Side-chain replacements in a minibinder against a Nocardiopsis STAS/SEC14 domain

The site on this target, a STAS/SEC14 domain-containing protein from Nocardiopsis, posed a problem of mixed chemistry. Its helices, strands and loops presented aliphatic and aromatic side chains interspersed with charged ones, so a binder had to cover an uneven, oily surface while accommodating groups that are costly to remove from water.

Target sequence: MYQRLERGQGNVVAYEIGDSVTEEEVREILGQLREAVGEHGRIRLLVRMRGWPENATAALTERLRFAKDHFGDIDRYAVVGDHRLAEFLTEATDKVVDMELRHFDHSDEEAAWAWVGGS

Starting minibinder, 64 residues: SPEAKVARIMAVDPIIIASIARKGVEANARGGSPEEIRAAMERQREKLRKEALAVVEQIDKEEQ

In silico complex, binder last:
């Protein structure tokens, strides 16, 4: 299950993702991201993780192909979710040269919106 | 290299990130030591790395 968040405007595209996202839903999200990149060139992405996806490999080929094609087209990427997402993950991602990725706790979601929407 | 592509994607894919973190959260909830929590997360990371690597290699082959 996913929902496109209406607060995402302009080059900011935003989603909420729950526990059970299907392959079809992933393909829908990826299609919308391709459209946004086509319209704006470079985009900002906010993903609210409401749950813990059970199927980590849903549409994995499509996700990896999107990343290959458009890795340089995502300027800022905010992941909003449980604070343990940031706590348990490595932050050594300097190899992602043209994208900034930040993790925000649910209580800090307003900072996430300000950051993806900022100059 | 395929390994470098996989490393970049695993760093940013929210579904992969959440799946690895979920294993850490579950191990912590079971009373796991810091070492046990890291081990649970590393097992999931390695599993997903192998799956992602296989897919990246197939994508690269299709572009030959």
């Amino acid at each position: 299950m996913y929902q496109r968040l209406e607060r995402g405007q302009g080059n900011v595209v935003a989603y909420e993702i729950g526990d059970s996202v299907t392959e079809e839903e992933v393909r829908e999200i990826l299609g919308q991201l391709r459209e946004a990149v086509g319209e704006h060139g470079r985009i900002r992405l906010l993903v609210r993780m409401r749950g813990w996806p059970e199927n980590a490999t849903a549409a994995l080929t499509e996700r990896l192909r999107f990343a290959k094609d458009h890795f340089g087209d995502i300027d800022r990427y905010a992941v909003v979710g449980d604070h343990r997402l940031a706590e348990f993950l490595t932050e050594a991602t300097d190899k992602v040269v043209d994208m900034e990725l930040r993790h925000f706790d649910h209580s800090d979601e307003e900072a996430a919106w300000a950051w993806v929407g900022g100059s | 290299s395929p390994e470098a592509k996989v490393a970049r994607i695993m760093a940013v894919d929210p579904i992969i990130i959440a799946s690895i973190a979920r294993k850490g959260v579950e191990a912590n909830a079971r009373g796991g030591s810091p070492e046990e929590i890291r081990a649970a997360m590393e097992r999931q990371r390695e599993k997903l790395r192998k799956e992602a690597l296989a897919v990246v290699e197939q994508i690269d082959k299709e572009e030959q």

All structures and outcomes described here were computed predictions, and none was checked by experiment. Each variant carried a single replacement in the binder and was compared with the current lead, meaning the best design up to that point. The starting design was the first lead.

1. Change: A21V, in binder helix 2. Predicted effect on the binder's hold on the target: neither tighter nor looser. Alanine had rested against target W52, and the branched valine reached target R84 and F88 as well. Binder V25 lost its contact with R84, however, so some of the new packing may simply have replaced old packing. The starting design remained the current lead.

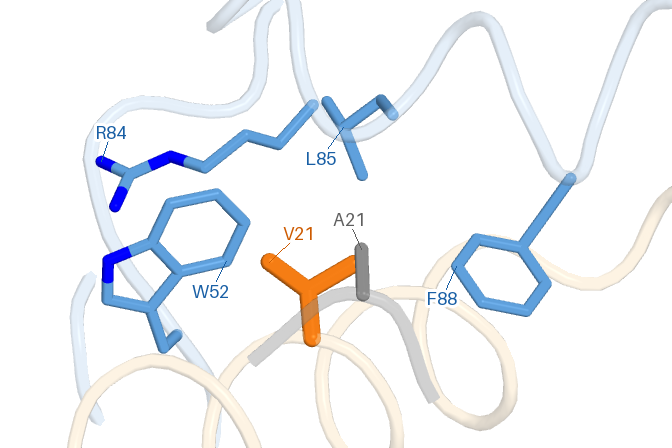
Binder A21V beside target W52, R84, L85 and F88, with the old side chain in gray, the new one in orange and target residues in blue. In every panel, a dashed line is a polar contact in that particular model; a bond that most other predictions lack is treated as absent in the text.

2. After I9F, in helix 1, the binder was predicted to hold the target more tightly than the current lead did. Isoleucine had touched L64 and A67 on a target helix. Phenylalanine kept L64 and exchanged A67 for L60 and R63, while binder V56 also met target L64. The broad ring plausibly covered this largely nonpolar helix face better than the smaller side chain had. I9F was carried forward.

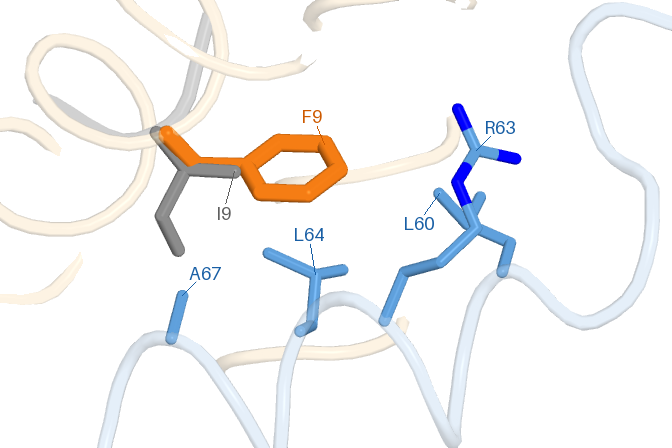
Binder I9F with target L60, R63, L64 and A67.

3. A quick look at A18L, in helix 2: it seemed binding-neutral in the model. Alanine had only grazed target M49, W52, P53 and L85, whereas leucine settled against M49, P53 and L85. Other contacts came and went, and the losses included binder A21 against target W52 and the backbone hydrogen bond from binder V12 to target Y77. Gains and losses may have cancelled, and leucine was not kept.

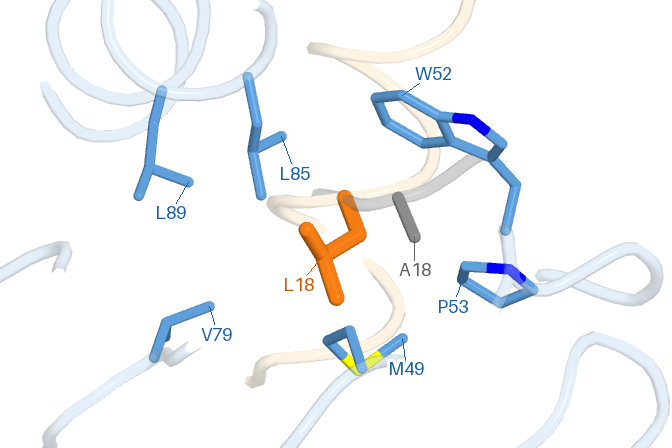
Binder A18L among target M49, W52, P53, V79, L85 and L89.

4. With A7G applied in helix 1, binding was expected to persist unchanged. Neither alanine nor glycine made a lasting contact with the target, so removing the methyl group took nothing from the interface. Glycine generally makes a helix less stable, but no cost was evident here. The current lead retained alanine.

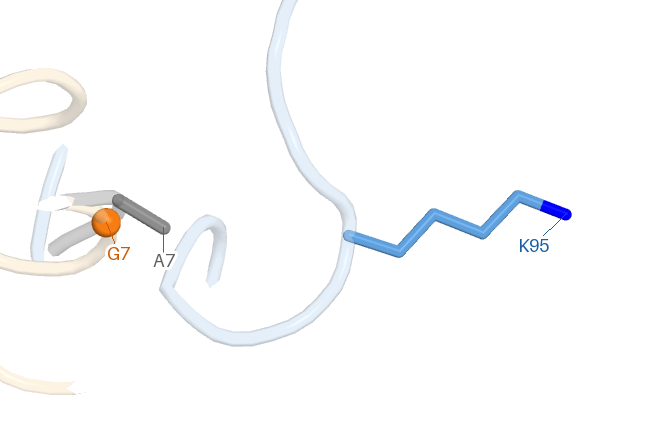
Binder A7G shown with target K95.

5. In the calculations, E51D, in helix 3, appeared to be neutral for binding. Glutamate had brushed target T57 and L60, and the shorter aspartate sat more firmly against T57, a loop residue. The charge was preserved and the other contacts stayed put, which probably left too small a difference to matter. The variant was set aside.

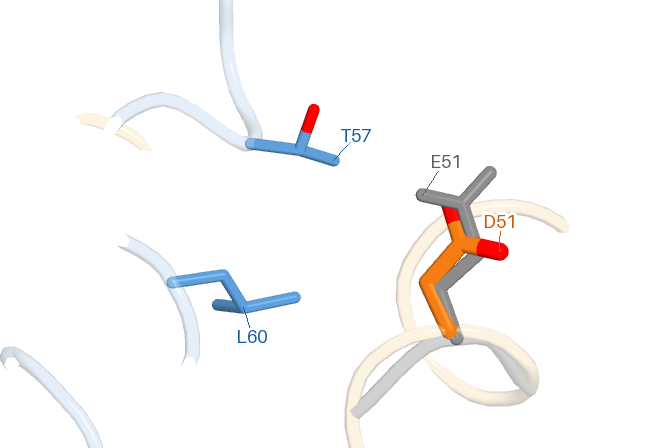
Binder E51D near target T57 and L60.

6. Compared with the current lead, the binder carrying R22Y in helix 2 showed no change in predicted affinity. Arginine had lain against target W52 and hydrogen-bonded to its backbone, while tyrosine kept only the packing. Binder V12 lost its contacts with target Y77, but new ones appeared elsewhere, including binder A18 with target M49 and binder I20 with target A92. These may have compensated. Arginine stayed.

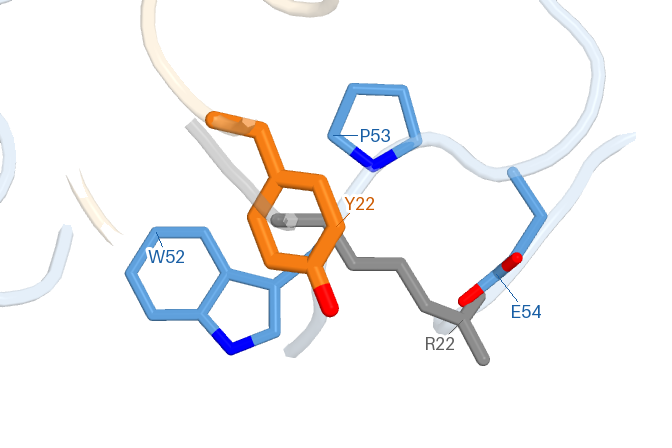
Binder R22Y alongside target W52, P53 and E54.

7. Change: F9Y, in helix 1. Modelled effect on the binder's grip: about the same as before. Phenylalanine had covered target L60, R63 and L64, but tyrosine lay against A67, K68 and F71 instead, perhaps to accommodate its hydroxyl. Since the two rings fared alike with different partners, a large aromatic group seemed to matter more than the exact patch it covered. The current lead kept F9.

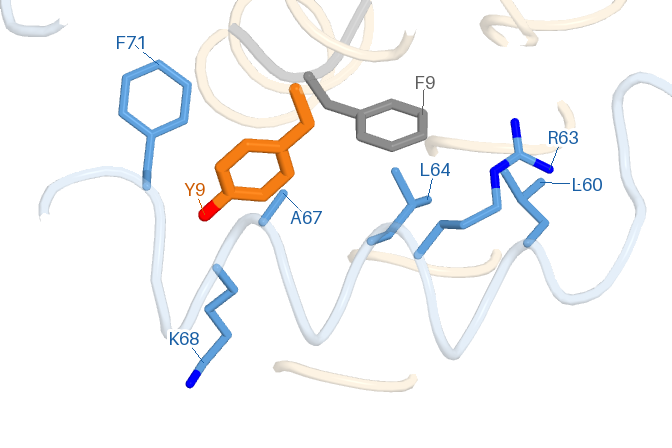
Binder F9Y with target L60, R63, L64, A67, K68 and F71.

8. After A11F, in helix 1, the modelled binder held on about as tightly as the current lead. Alanine had skimmed target T93, V96 and L101. Phenylalanine made fuller contact with T93 and L101, and binder R22 came to rest on target E54. The contacts did not explain why this extra packing brought no benefit. The replacement was dropped.

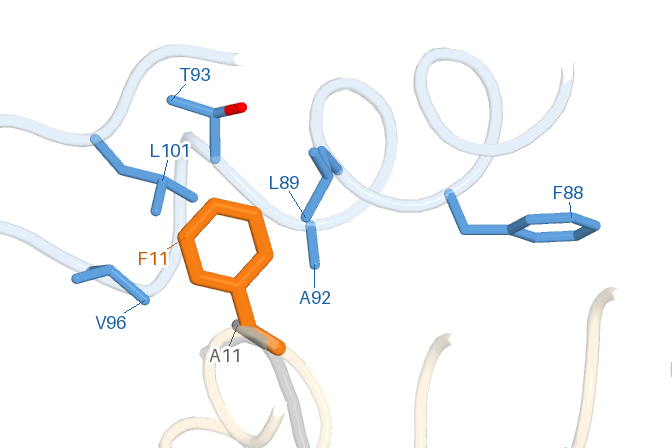
Binder A11F among target F88, L89, A92, T93, V96 and L101.

9. A quick look at D13L, in the loop between binder helices 1 and 2: it seemed to hurt predicted binding severely. Aspartate had formed a salt bridge with target R63, whereas leucine, unable to pair with a charge, leaned on target L64. Binder F9 also shifted toward target A67, K68 and F71. Tyrosine had occupied that patch without penalty, so the lost charge pair was the likelier cause. D13 was retained.

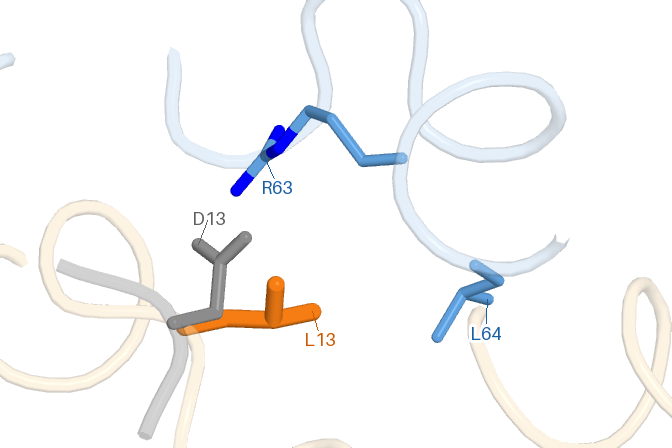
Binder D13L next to target R63 and L64.

10. With A18G applied in helix 2, binding was expected to strengthen. Glycine only brushed target M49, W52 and P53, and gave up alanine's faint contact with L85. The gains lay nearby, where binder S19 met target A56, and binder R22 formed a salt bridge with target D19 and lay against E54. Removing the methyl group may have let the helix settle better against these target loops. A18G joined I9F in the current lead.

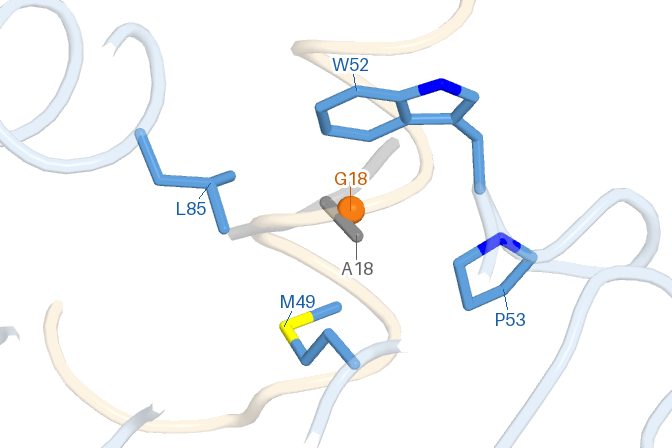
Binder A18G facing target M49, W52, P53 and L85.

11. In the calculations, the loop replacement D13F appeared to compromise binding heavily. Phenylalanine still touched target R63, but aspartate's salt bridge was gone. Binder I15 also lost contact with R63, and binder R22 lost its pairing with target D19. An aromatic ring can interact favorably with arginine, yet this result and D13L together suggested that the position needed its negative charge. The current lead was unchanged.

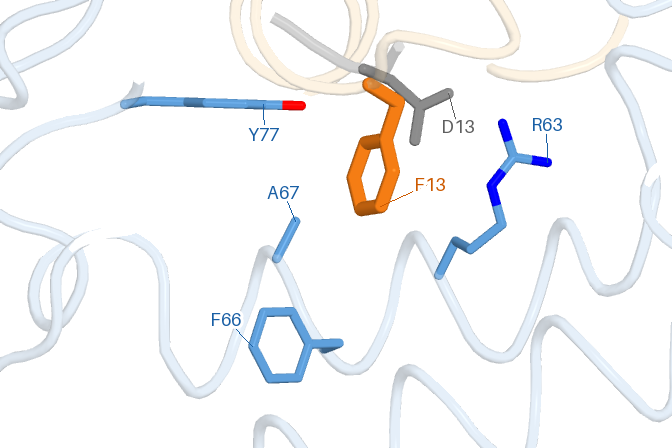
Binder D13F with target R63, F66, A67 and Y77.

12. Relative to the current lead, the binder carrying V12T in helix 1 showed no change in computed affinity. Valine had nestled against target F71, Y77 and L101. Threonine kept F71, L101 and the backbone hydrogen bond to Y77, while trading the packing against Y77 for V97. Its similar branched shape probably let it stand in for valine despite the hydroxyl. It was not adopted.

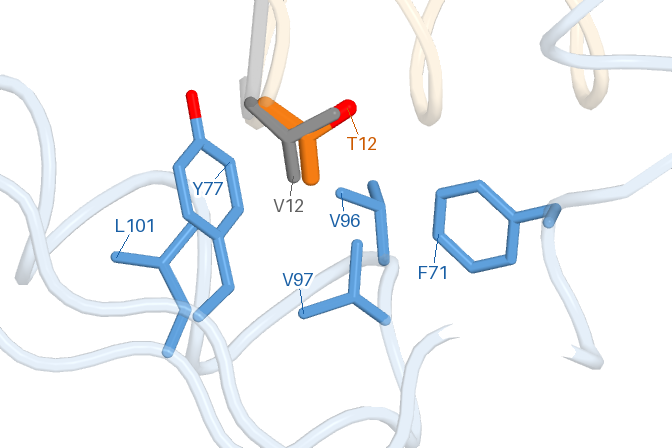
Binder V12T among target F71, Y77, V96, V97 and L101.

13. Change: E51L, in helix 3. Predicted effect on the binder's hold: neither firmer nor weaker. Leucine, like glutamate, made only glancing contact with target T57 and L60. With both a shorter acid and a nonpolar side chain tolerated, this position appeared too peripheral for its chemistry to count for much. Glutamate remained in the current lead.

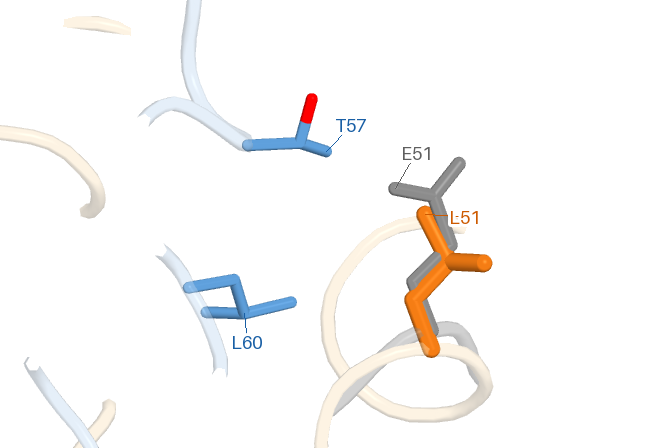
Binder E51L near target T57 and L60.

14. After V55K, in helix 3, the binder was predicted to grip the target about as tightly as the current lead did. Valine had touched target L60, T61 and L64. Lysine kept both leucines but not T61, and binder I59 lost contact with target L64. Lysine's methylene chain may have supplied the nonpolar surface while its charged tip stayed in water. Valine was kept.

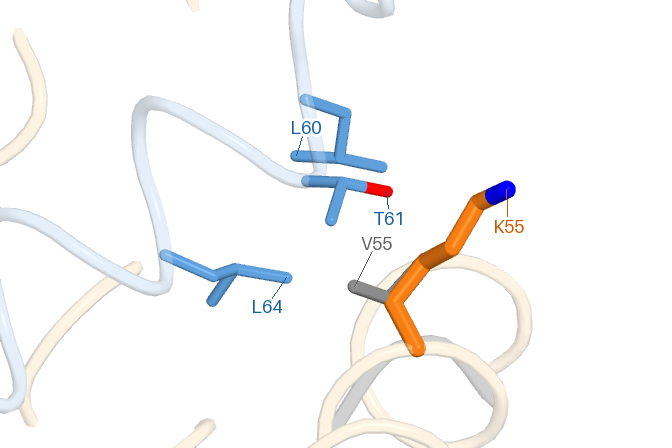
Binder V55K beside target L60, T61 and L64.

15. A quick look at R8K, in helix 1: it seemed to leave modelled binding as it was. Arginine and lysine both lay against target F71, and no other contact changed. Each offers a long aliphatic stem and a positive charge, so the contact apparently did not depend on arginine's guanidinium group. The current lead kept R8.

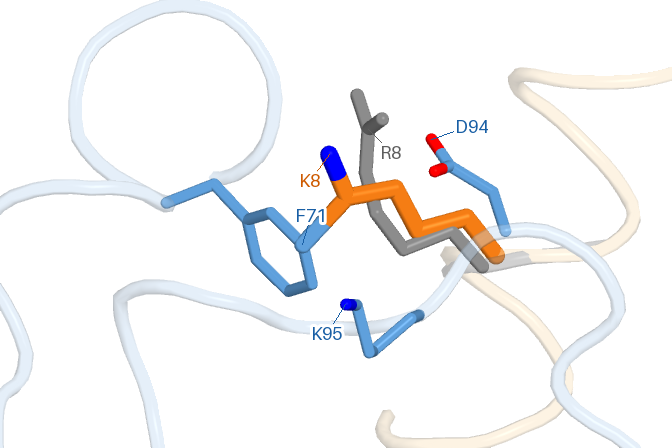
Binder R8K with target F71, D94 and K95.

16. With A21I applied in helix 2, the hold on the target was expected to strengthen. In the current lead, alanine had touched target W52 and F88, and isoleucine added R84 and L85. Among other shifts, binder I20 met target F88 and binder I15 met target V21. Isoleucine probably filled this mostly hydrophobic patch more completely. Valine had not engaged L85, although it was tried in an earlier background, so the difference could not be assigned to length alone. A21I was carried forward.

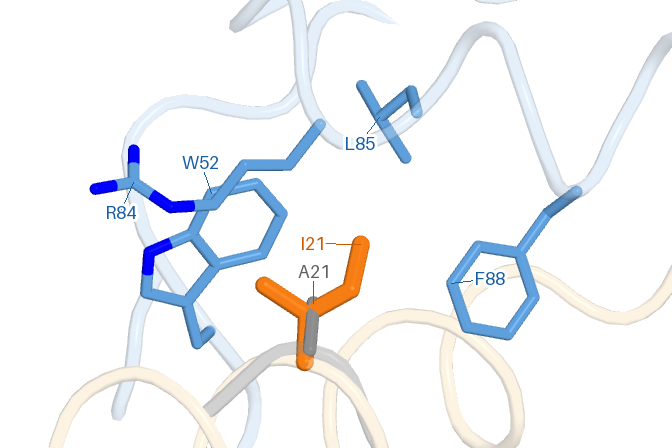
Binder A21I against target W52, R84, L85 and F88.

17. In the calculations, G18K, in helix 2, appeared to compromise binding greatly. Lysine pressed against target M49, W52 and P53, which glycine had only skimmed. Binder S19 came away from target A56, binder P14 from target I17, and binder A11 from target K95. The long side chain may have displaced the helix while bringing an unpaired charge into nonpolar surroundings. Glycine stayed in the current lead.

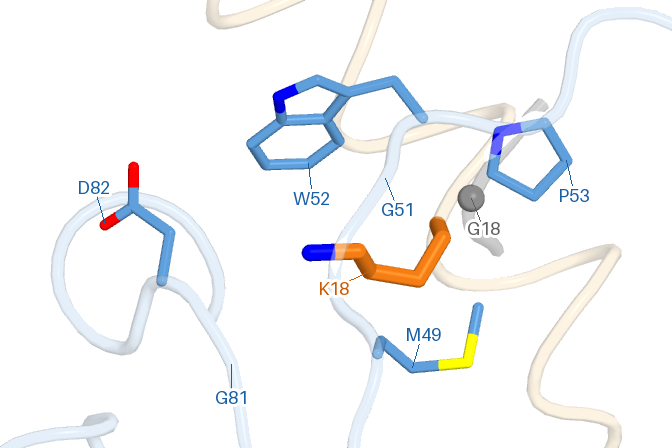
Binder G18K among target M49, G51, W52, P53, G81 and D82.

18. Compared with the current lead, the binder carrying I21D in helix 2 showed a large loss of predicted affinity. Aspartate still touched target W52 and L85, but gave up isoleucine's contacts with R84 and F88 and sat close to the like charge of target D82. Binder R22 also lost its salt bridge with target D19. Reduced packing, repulsion and the cost of stripping water from a carboxylate probably all contributed. I21 was retained.

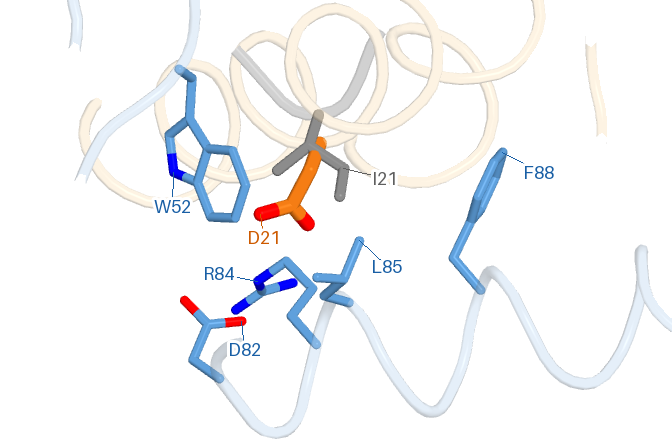
Binder I21D with target W52, D82, R84, L85 and F88.

19. Change: G18Y, in helix 2. Predicted effect on the binder's hold on the target: looser. Where glycine had made only light contact, tyrosine reached target M49, W52, V79 and G81 and hydrogen-bonded to the backbone of D82. Binder A11 moved from target A92 and K95 to T93, and binder P14 exchanged target I17 for Y77. The ring seemed to win its own contacts at the expense of the binder's overall seating. It was not kept.

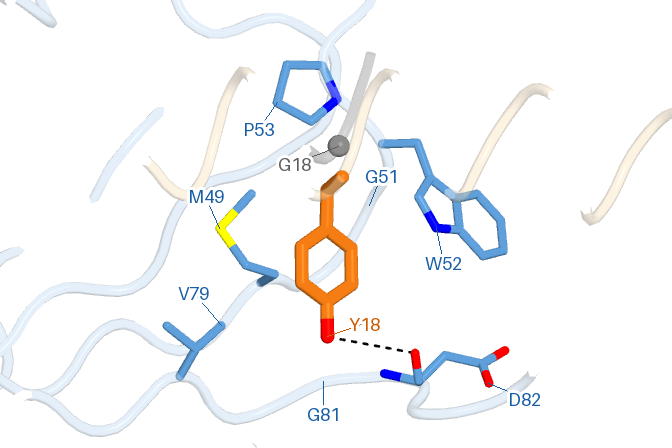
Binder G18Y among target M49, G51, W52, P53, V79, G81 and D82.

The best design overall was variant 16, which combined I9F, A18G and A21I. Its predicted binding ranked far above that of the starting design, and its interface was modelled with confidence.

Final sequence: SPEAKVARFMAVDPIIIGSIIRKGVEANARGGSPEEIRAAMERQREKLRKEALAVVEQIDKEEQ

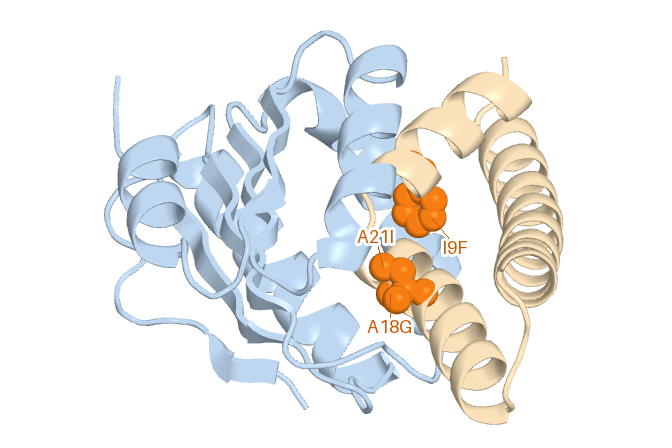
The whole final complex, with the target in pale blue, the binder in pale orange and the side chains that differ from the start as orange spheres.

The predictions favored a binder that combined well-fitted nonpolar packing with a specific charge pair. Binder D13 supplied that pair with target R63, and both hydrophobic replacements were very costly. Binder position 9 did best with an aromatic ring, phenylalanine or tyrosine, along the target's helical stretch from L60 to F71. Binder position 21 favored isoleucine against target W52, R84, L85 and F88. Binder position 18, facing target M49, W52 and P53, favored glycine, which apparently left its neighbors room to engage.

Around these positions, the modelled interface included binder V12 hydrogen-bonding through the backbone to target Y77, binder P14 and I15 covering mostly nonpolar surface, and binder E62 and E63 pairing with target R65 and K68. Of these, only V12 was varied, so the importance of the rest remained untested. Binder positions 7, 8, 11, 12, 22, 51 and 55 accepted the replacements tried without a clear gain or loss.

The predictions argued against trading the acid at binder position 13 for a nonpolar group, placing an acid at position 21 near target D82, or putting lysine or tyrosine at position 18. Added contact alone was a poor guide, since larger side chains often touched more of the target without improving predicted binding.